# Side-chain replacements in a minibinder against an HTH hxlR-type domain-containing protein

The target was a bacterial HTH hxlR-type domain-containing protein.

Target sequence: MSSKENAAVSQLLALLEARYALRVLWALRDGHAQTFRLLQDSVGNITPNTLNTRIKEMREAGIVSHGGEGYSLTPTGQDLLRRLSDLQAFAVKWQLNQVKKTVPAPLEPAAPPPPEAPPAPR

Starting minibinder: SPFLSPDESIESFSEAFVPFARGWRRLVYGPEEAEPVDQAIEAKEERDEGNEPANRAMQRAVDAGLADNEDLFEQLEEEAAAQ

In silico complex, binder last:
């Protein structure tokens, strides 16, 4: 691995690990520009100073832009969110496969109905 | 439930990034190089969350519809950073 590739990956991971970072990306997912107030409300339970810092970090990284109608994802930001969403979907599918391997082969005799609790999500 | 709401799914996914990023830095750079980076990220988050004067001033601007005034917003950021 090159040191430049390691630095690029490290910088991206530091951006994404910051508190509320993924929630900010998620709040901008539909492509509409959002005012600071709308974004703060959509993220939820975030102080203005923290939200402002996340936004500055994402603007410096080319992920978010600020225009006359507010904040929105750049094309790079939209691509990043899509790739993160794909990773999340992969993780869910992967976990479901692991659950299937640990469940005994079918309970075809009249097993009790599955509990109504919580499954591995889809 | 595999059917967490989108917000619950993002929060759960977000929480996983911290140990992943920290583990990756230790794998690639070693623990002595990785630890200061972890600490700097945490310290920055604590400063932002704990800066009540800045948060109050900025919240007043947001509530008054002034948050998208870049000159005012920049001034509030500079005042908060001077603490």
């Amino acid at each position: 691995m090159s040191s430049k590739e390691n630095a690029a990956v490290s910088q991206l991971l530091a951006l994404l690990e910051a508190r509320y970072a993924l929630r900010v990306l998620w709040a901008l997912r539909d492509g509409h520009a959002q005012t600071f107030r709308l974004l703060q409300d959509s993220v939820g339970n975030i102080t203005p100073n923290t939200l402002n810092t996340r936004i500055k970090e994402m603007r410096e990284a080319g992920i978010v832009s600020h225009g006359g109608e507010g904040y929105s994802l750049t094309p790079t930001g939209q691509d990043l969110l899509r790739r993160l969403s794909d990773l999340q979907a992969f993780a869910v599918k992967w976990q479901l496969n692991q659950v299937k391997k640990t469940v005994p082969a079918p309970l075809e005799p009249a097993a009790p109905p599955p509990p109504e609790a919580p499954p591995a999500p889809r | 439930s595999p059917f967490l709401s989108p917000d619950e799914s993002i929060e759960s996914f977000s929480e996983a990034f911290v140990p992943f990023a920290r583990g990756w830095r230790r794998l690639v750079y070693g623990p002595e190089e990785a630890e200061p980076v972890d600490q700097a990220i945490e310290a920055k988050e604590e400063r932002d969350e704990g800066n009540e004067p800045a948060n109050r001033a900025m919240q007043r601007a947001v509530d008054a519809g002034l948050a998208d005034n870049e000159d005012l917003f920049e001034q509030l950021e500079e005042e908060a950073a001077a603490q």

All structures were predicted, and all binding outcomes were computed from their interfaces rather than measured.

## Glutamate 49 to aspartate and alanine 67 to leucine

Binder Glu49, in helix 2, formed a salt bridge with target Arg19, while the loop residue Ala67 rested against target Phe36. Replacing them with aspartate and leucine, respectively, left predicted binding about the same, so the starting design remained the incumbent. Asp49 kept the bridge and hydrogen-bonded to target Thr47 and Thr50, and Leu67 still met the aromatic ring.

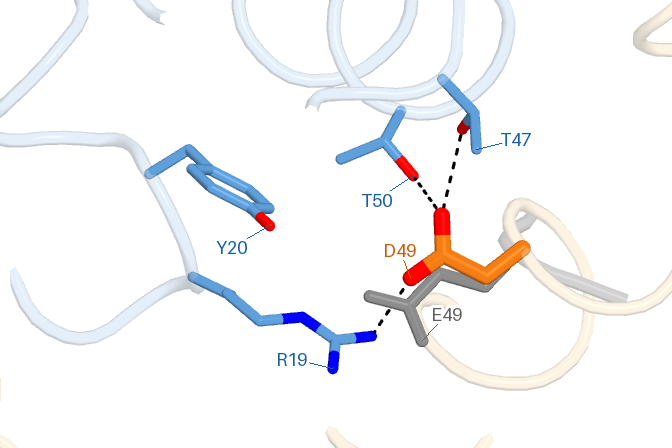
Binder glutamate 49 (gray) to aspartate (orange), with target Arg19, Tyr20, Thr47 and Thr50 in blue. Throughout, dashed lines are the polar contacts of just the one model drawn; some don't hold up in repeat predictions, and the text doesn't count them.

## Arginine 25 to leucine

In binder helix 1, Arg25 paired with target Glu17. Leucine here was predicted to impair binding and was not kept. It lay against target Ser10 and Leu13, but these contacts apparently could not compensate for the lost salt bridge and reduced packing elsewhere along the helix.

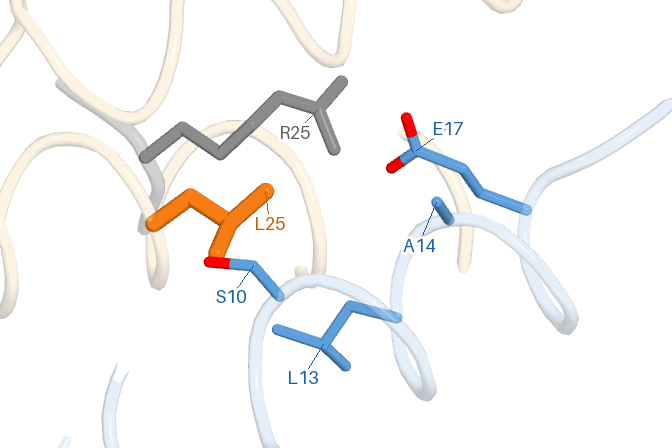
Arginine 25 to leucine, beside target Ser10, Leu13, Ala14 and Glu17.

## Isoleucine 41 to valine and glutamate 77 to isoleucine

Binder Ile41, in helix 2, touched target Ala14 and Glu17, and Glu77, in helix 4, met target Asn52 and bridged to Lys56. The mutant with valine and isoleucine showed little change in predicted binding and was set aside. It lost the Ala14 contact and the Lys56 bridge, suggesting that neither was essential.

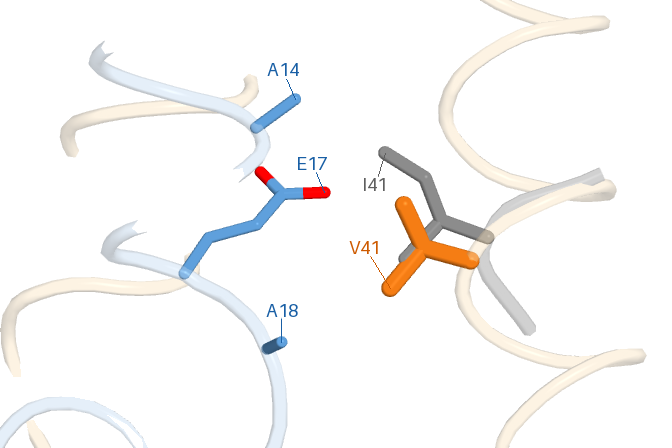
Isoleucine 41 to valine, near target Ala14, Glu17 and Ala18.

## Serine 9 to tyrosine and glutamate 45 to asparagine

Ser9 in binder helix 1 only grazed target Gln88. Glu45 in helix 2 lay against target Ala18 and Arg19, hydrogen-bonding to the latter's backbone. Together, tyrosine and asparagine were predicted to improve binding, and this mutant became the incumbent.

The larger Tyr9 packed against Gln88, while Asn45 kept the backbone bond and added a hydrogen bond to target Arg54. Either the ring's reach or the new polar contact could have helped, as neither replacement was made alone.

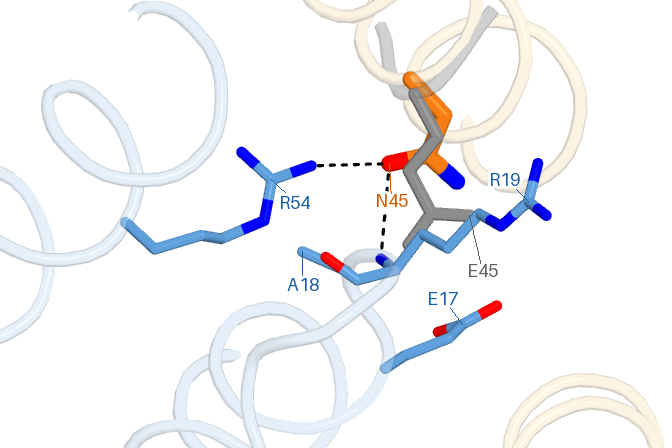
Glutamate 45 to asparagine, with target Glu17, Ala18, Arg19 and Arg54.

## Phenylalanine 20 to tryptophan

Binder Phe20, in helix 1, made marginal contact with target Leu13. Tryptophan was predicted to be harmless but did not displace the incumbent. Its larger ring met Leu13 more fully, a gain perhaps offset by contacts lost elsewhere on the helix.

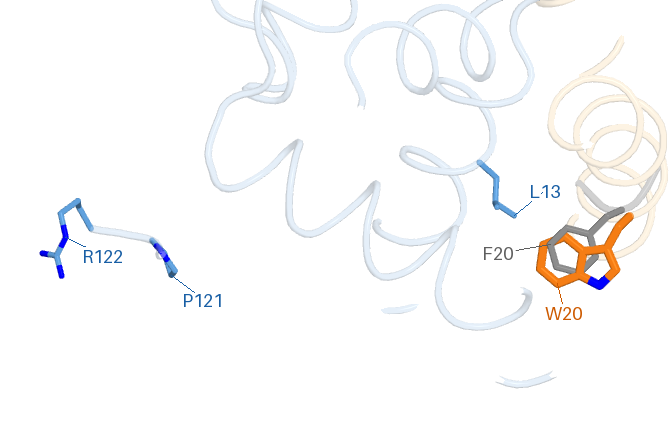
Phenylalanine 20 to tryptophan, with target Leu13, Pro121 and Arg122.

## Tyrosine 29 to phenylalanine

Further along that helix, Tyr29 touched target Asn6 and hydrogen-bonded to the backbone of Asn6 and Ala7. Predicted binding was similar with phenylalanine, and the incumbent stood. The ring still packed against target Asn6 and now reached Ser10, so the hydroxyl appeared dispensable.

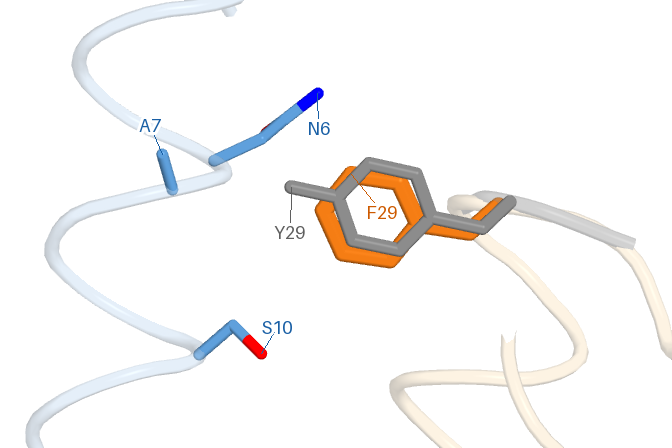
Tyrosine 29 to phenylalanine, beside target Asn6, Ala7 and Ser10.

## Asparagine 55 to serine and valine 62 to threonine

In binder helix 3, Asn55 touched target Thr47 and Pro48 and hydrogen-bonded to Thr47 and the Asn49 backbone. Binder Val62 lay against target Phe36 and Arg37. The paired replacements were predicted to be neutral and were not retained. Thr62 contacted only Arg37, but Ser55 preserved the hydrogen bonds, which may have mattered more than the lost packing.

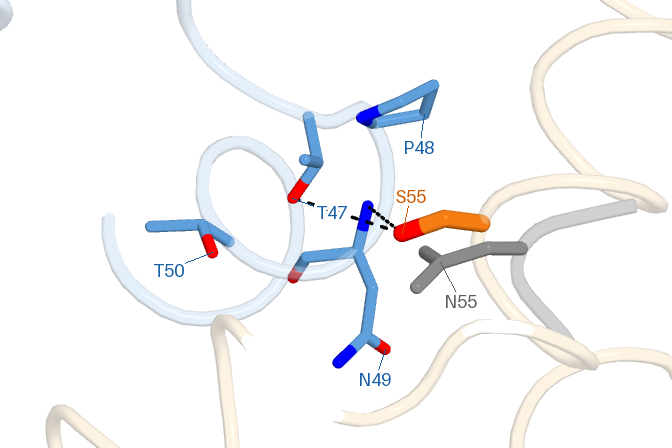
Asparagine 55 to serine, with target Thr47, Pro48, Asn49 and Thr50.

## Asparagine 55 to histidine

The same Asn55, bonded to target Thr47 and Asn49, was next replaced by histidine. Predicted binding was weaker, and asparagine stayed. His55 lost the hydrogen bonds and merely brushed Asn49. Given the tolerance of serine, the site probably suited a small polar group better than a bulky ring.

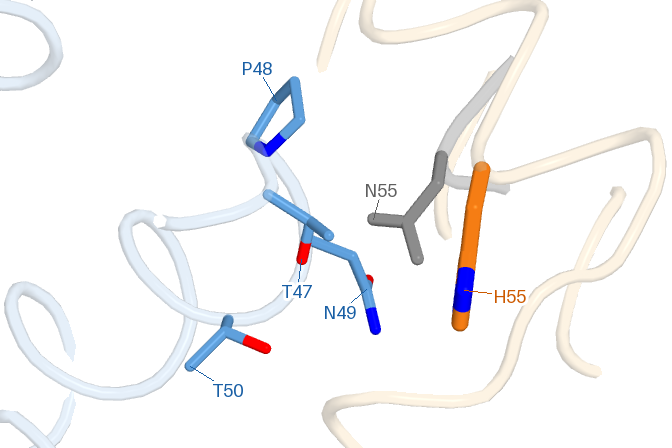
Asparagine 55 to histidine, with target Thr47, Pro48, Asn49 and Thr50.

## Glutamine 59 to threonine

Binder Gln59, in helix 3, hydrogen-bonded to target Gln40 and rested on Pro48. Threonine made little difference to predicted binding and was not adopted. The shorter side chain lost the bond and scarcely reached Pro48, implying that these contacts contributed little.

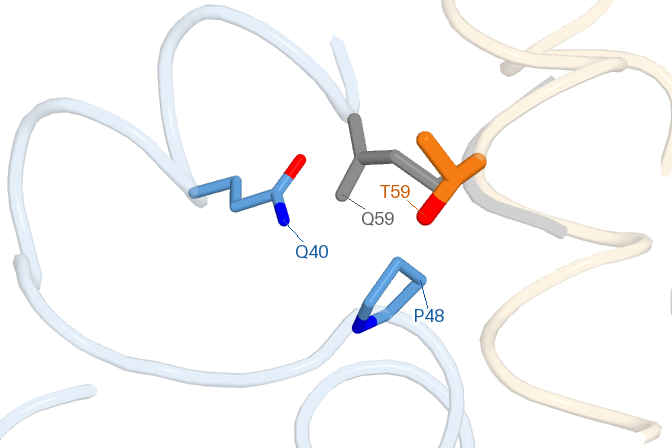
Glutamine 59 to threonine, near target Gln40 and Pro48.

## Asparagine 45 to aspartate

The incumbent's Asn45 hydrogen-bonded to target Arg54 and the Arg19 backbone. With aspartate, predicted binding held level, so asparagine remained. Asp45 kept the backbone bond and formed a salt bridge with Arg54, suggesting that a short polar side chain served with or without a charge.

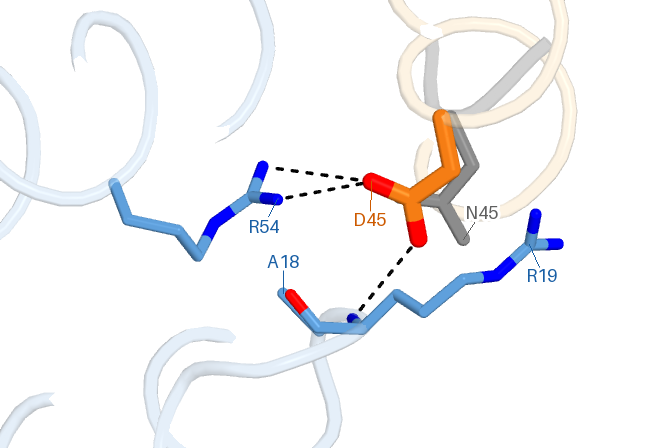
Asparagine 45 to aspartate, beside target Ala18, Arg19 and Arg54.

## Aspartate 48 to leucine

Asp48, in binder helix 2, touched target Thr50 and Thr53 and bridged to Arg54, but also sat near the like-charged target Glu57. Leucine was predicted to be helpful and was carried forward in the new incumbent.

Leu48 kept a backbone hydrogen bond to target Asn49 and packed against the same threonines. Relief of charge repulsion, together with a nonpolar surface suited to threonine methyl groups, plausibly outweighed the lost salt bridge.

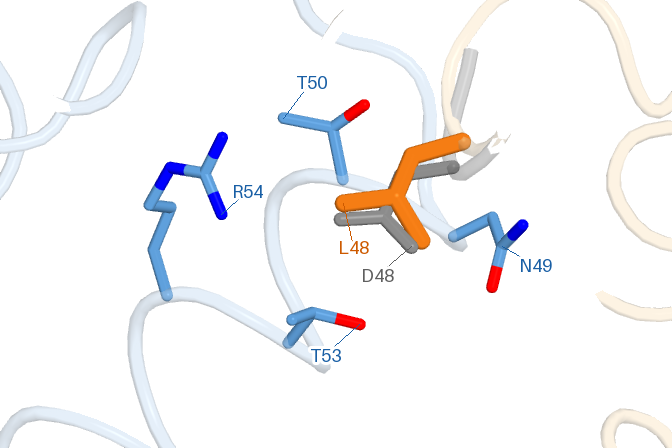
Aspartate 48 to leucine, with target Asn49, Thr50, Thr53 and Arg54.

## Phenylalanine 3 to threonine

Phe3, in the binder's N-terminal loop, leaned on target Gln95. Its replacement by threonine was predicted to be harmless, leaving the incumbent in place. Thr3 had no persistent target contact, so the ring seemed to offer little anchorage.

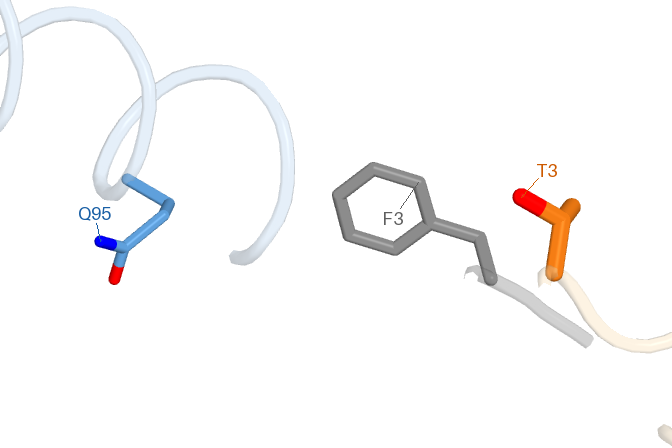
Phenylalanine 3 to threonine, near target Gln95.

## Methionine 58 to glutamate

Binder Met58, in helix 3, packed against target Pro48 and Asn49. Glutamate was predicted to impair binding severely and was rejected. The mutant could not be placed reliably on the target, so its contacts were unknown. One likely cause was the cost of burying a charge where a flexible, nonpolar side chain had fitted.

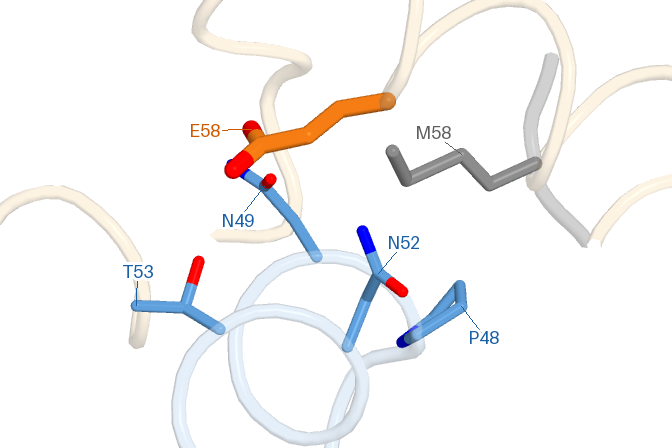
Methionine 58 to glutamate, with the mutant superimposed on the earlier design's pose beside target Pro48, Asn49, Asn52 and Thr53.

## Alanine 21 to glutamate

Ala21, in binder helix 1, sat against target Leu13 and Glu17. Predicted binding was far weaker with glutamate, so alanine was retained. Glu21 still touched Leu13 but brought its negative charge close to Glu17, and contacts near the binder's N terminus disappeared. Repulsion, perhaps compounded by bulk, probably disturbed the seating of the helix.

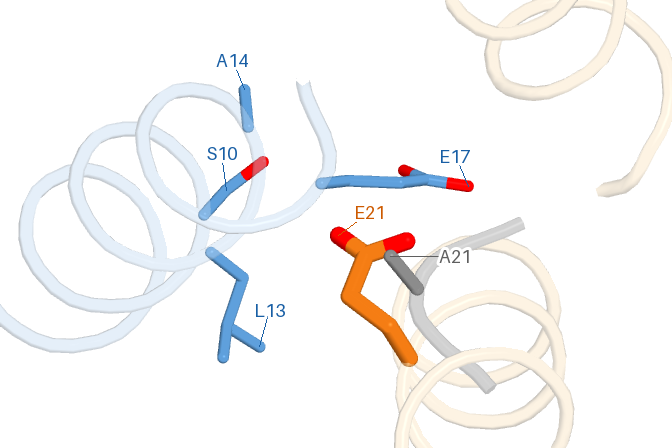
Alanine 21 to glutamate, with target Ser10, Leu13, Ala14 and Glu17.

## Alanine 67 to glycine

Ala67, in the loop between binder helices 3 and 4, contacted target Phe36. Glycine gave stronger predicted binding, and the mutant became the incumbent.

Gly67 hardly reached Phe36, but binder Ala54 gained contact with target Asn49, and binder Glu70 hydrogen-bonded to target Tyr71. Local packing did not explain the gain, and leucine here had been neutral in a paired replacement. Glycine's backbone freedom may have let the flanking helices settle more favorably.

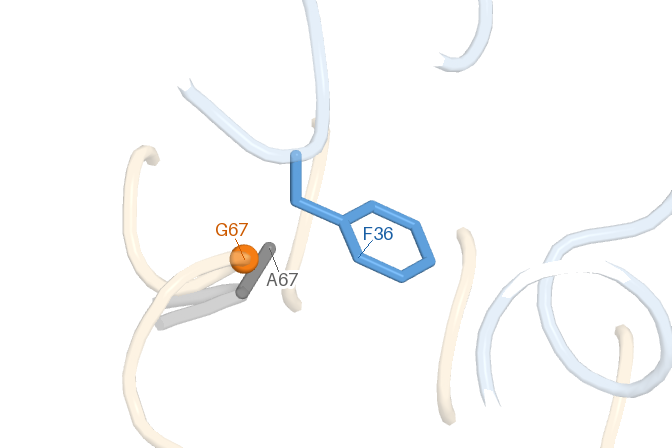
Alanine 67 to glycine, beside target Phe36.

## Phenylalanine 3 to aspartate

In this incumbent, Phe3 rested against target Leu96. Aspartate left predicted binding essentially unchanged and was not kept. Like threonine, it found no stable partner on the target, again suggesting a peripheral position.

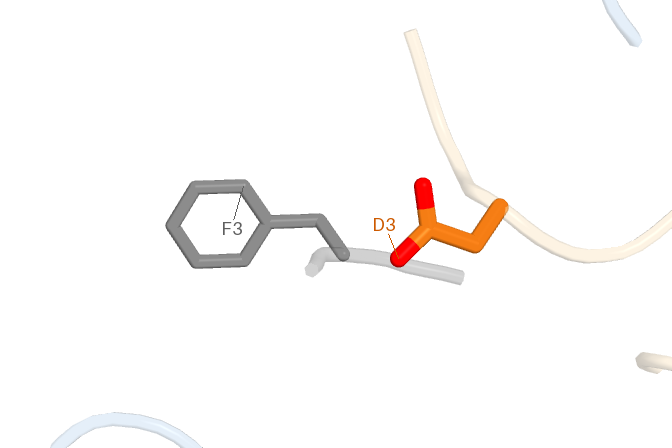
Phenylalanine 3 to aspartate, with the old binder superimposed on the new pose and no target residue near enough to draw.

## The resulting design

The best design combined serine 9 to tyrosine, glutamate 45 to asparagine, aspartate 48 to leucine and alanine 67 to glycine. Its predicted binding was far stronger than that of the start, and its interface was modelled with confidence.

Final sequence: SPFLSPDEYIESFSEAFVPFARGWRRLVYGPEEAEPVDQAIEAKNERLEGNEPANRAMQRAVDAGLGDNEDLFEQLEEEAAAQ

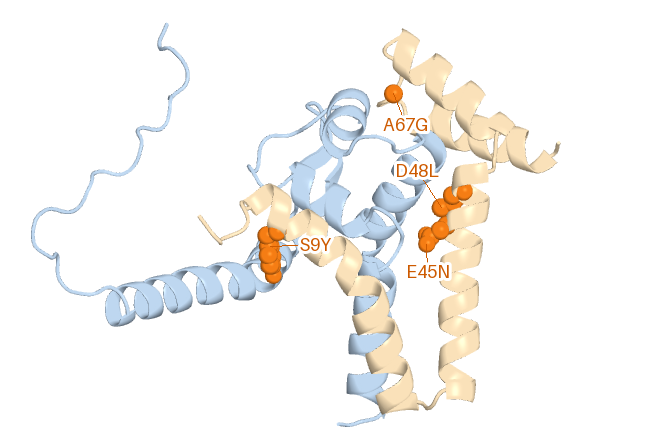
The final complex, with the target in pale blue, the binder in pale orange and side chains that differ from the start as orange spheres.

## What the predictions favored

Along binder helix 1, the predictions favored a small, uncharged residue at position 21 and a positive one at 25, both facing target Glu17. Binder Ile10, Phe13, Phe17 and Trp24 covered a nonpolar target surface including Leu13, Leu22 and Trp26, although they were never varied.

Around target residues 47 to 53, the preferred binder side chains were leucine at 48, a small hydrogen-bonding group at 55 and nonpolar methionine at 58. Glycine was favored at 67, as was tyrosine at 9 combined with a short polar residue at 45 that reached target Arg54. Binder positions 3, 20, 29 and 59 tolerated the replacements tried.

The changes to avoid were above all glutamate at binder position 21 or 58, followed by loss of the Arg25 salt bridge and a bulky ring in place of Asn55.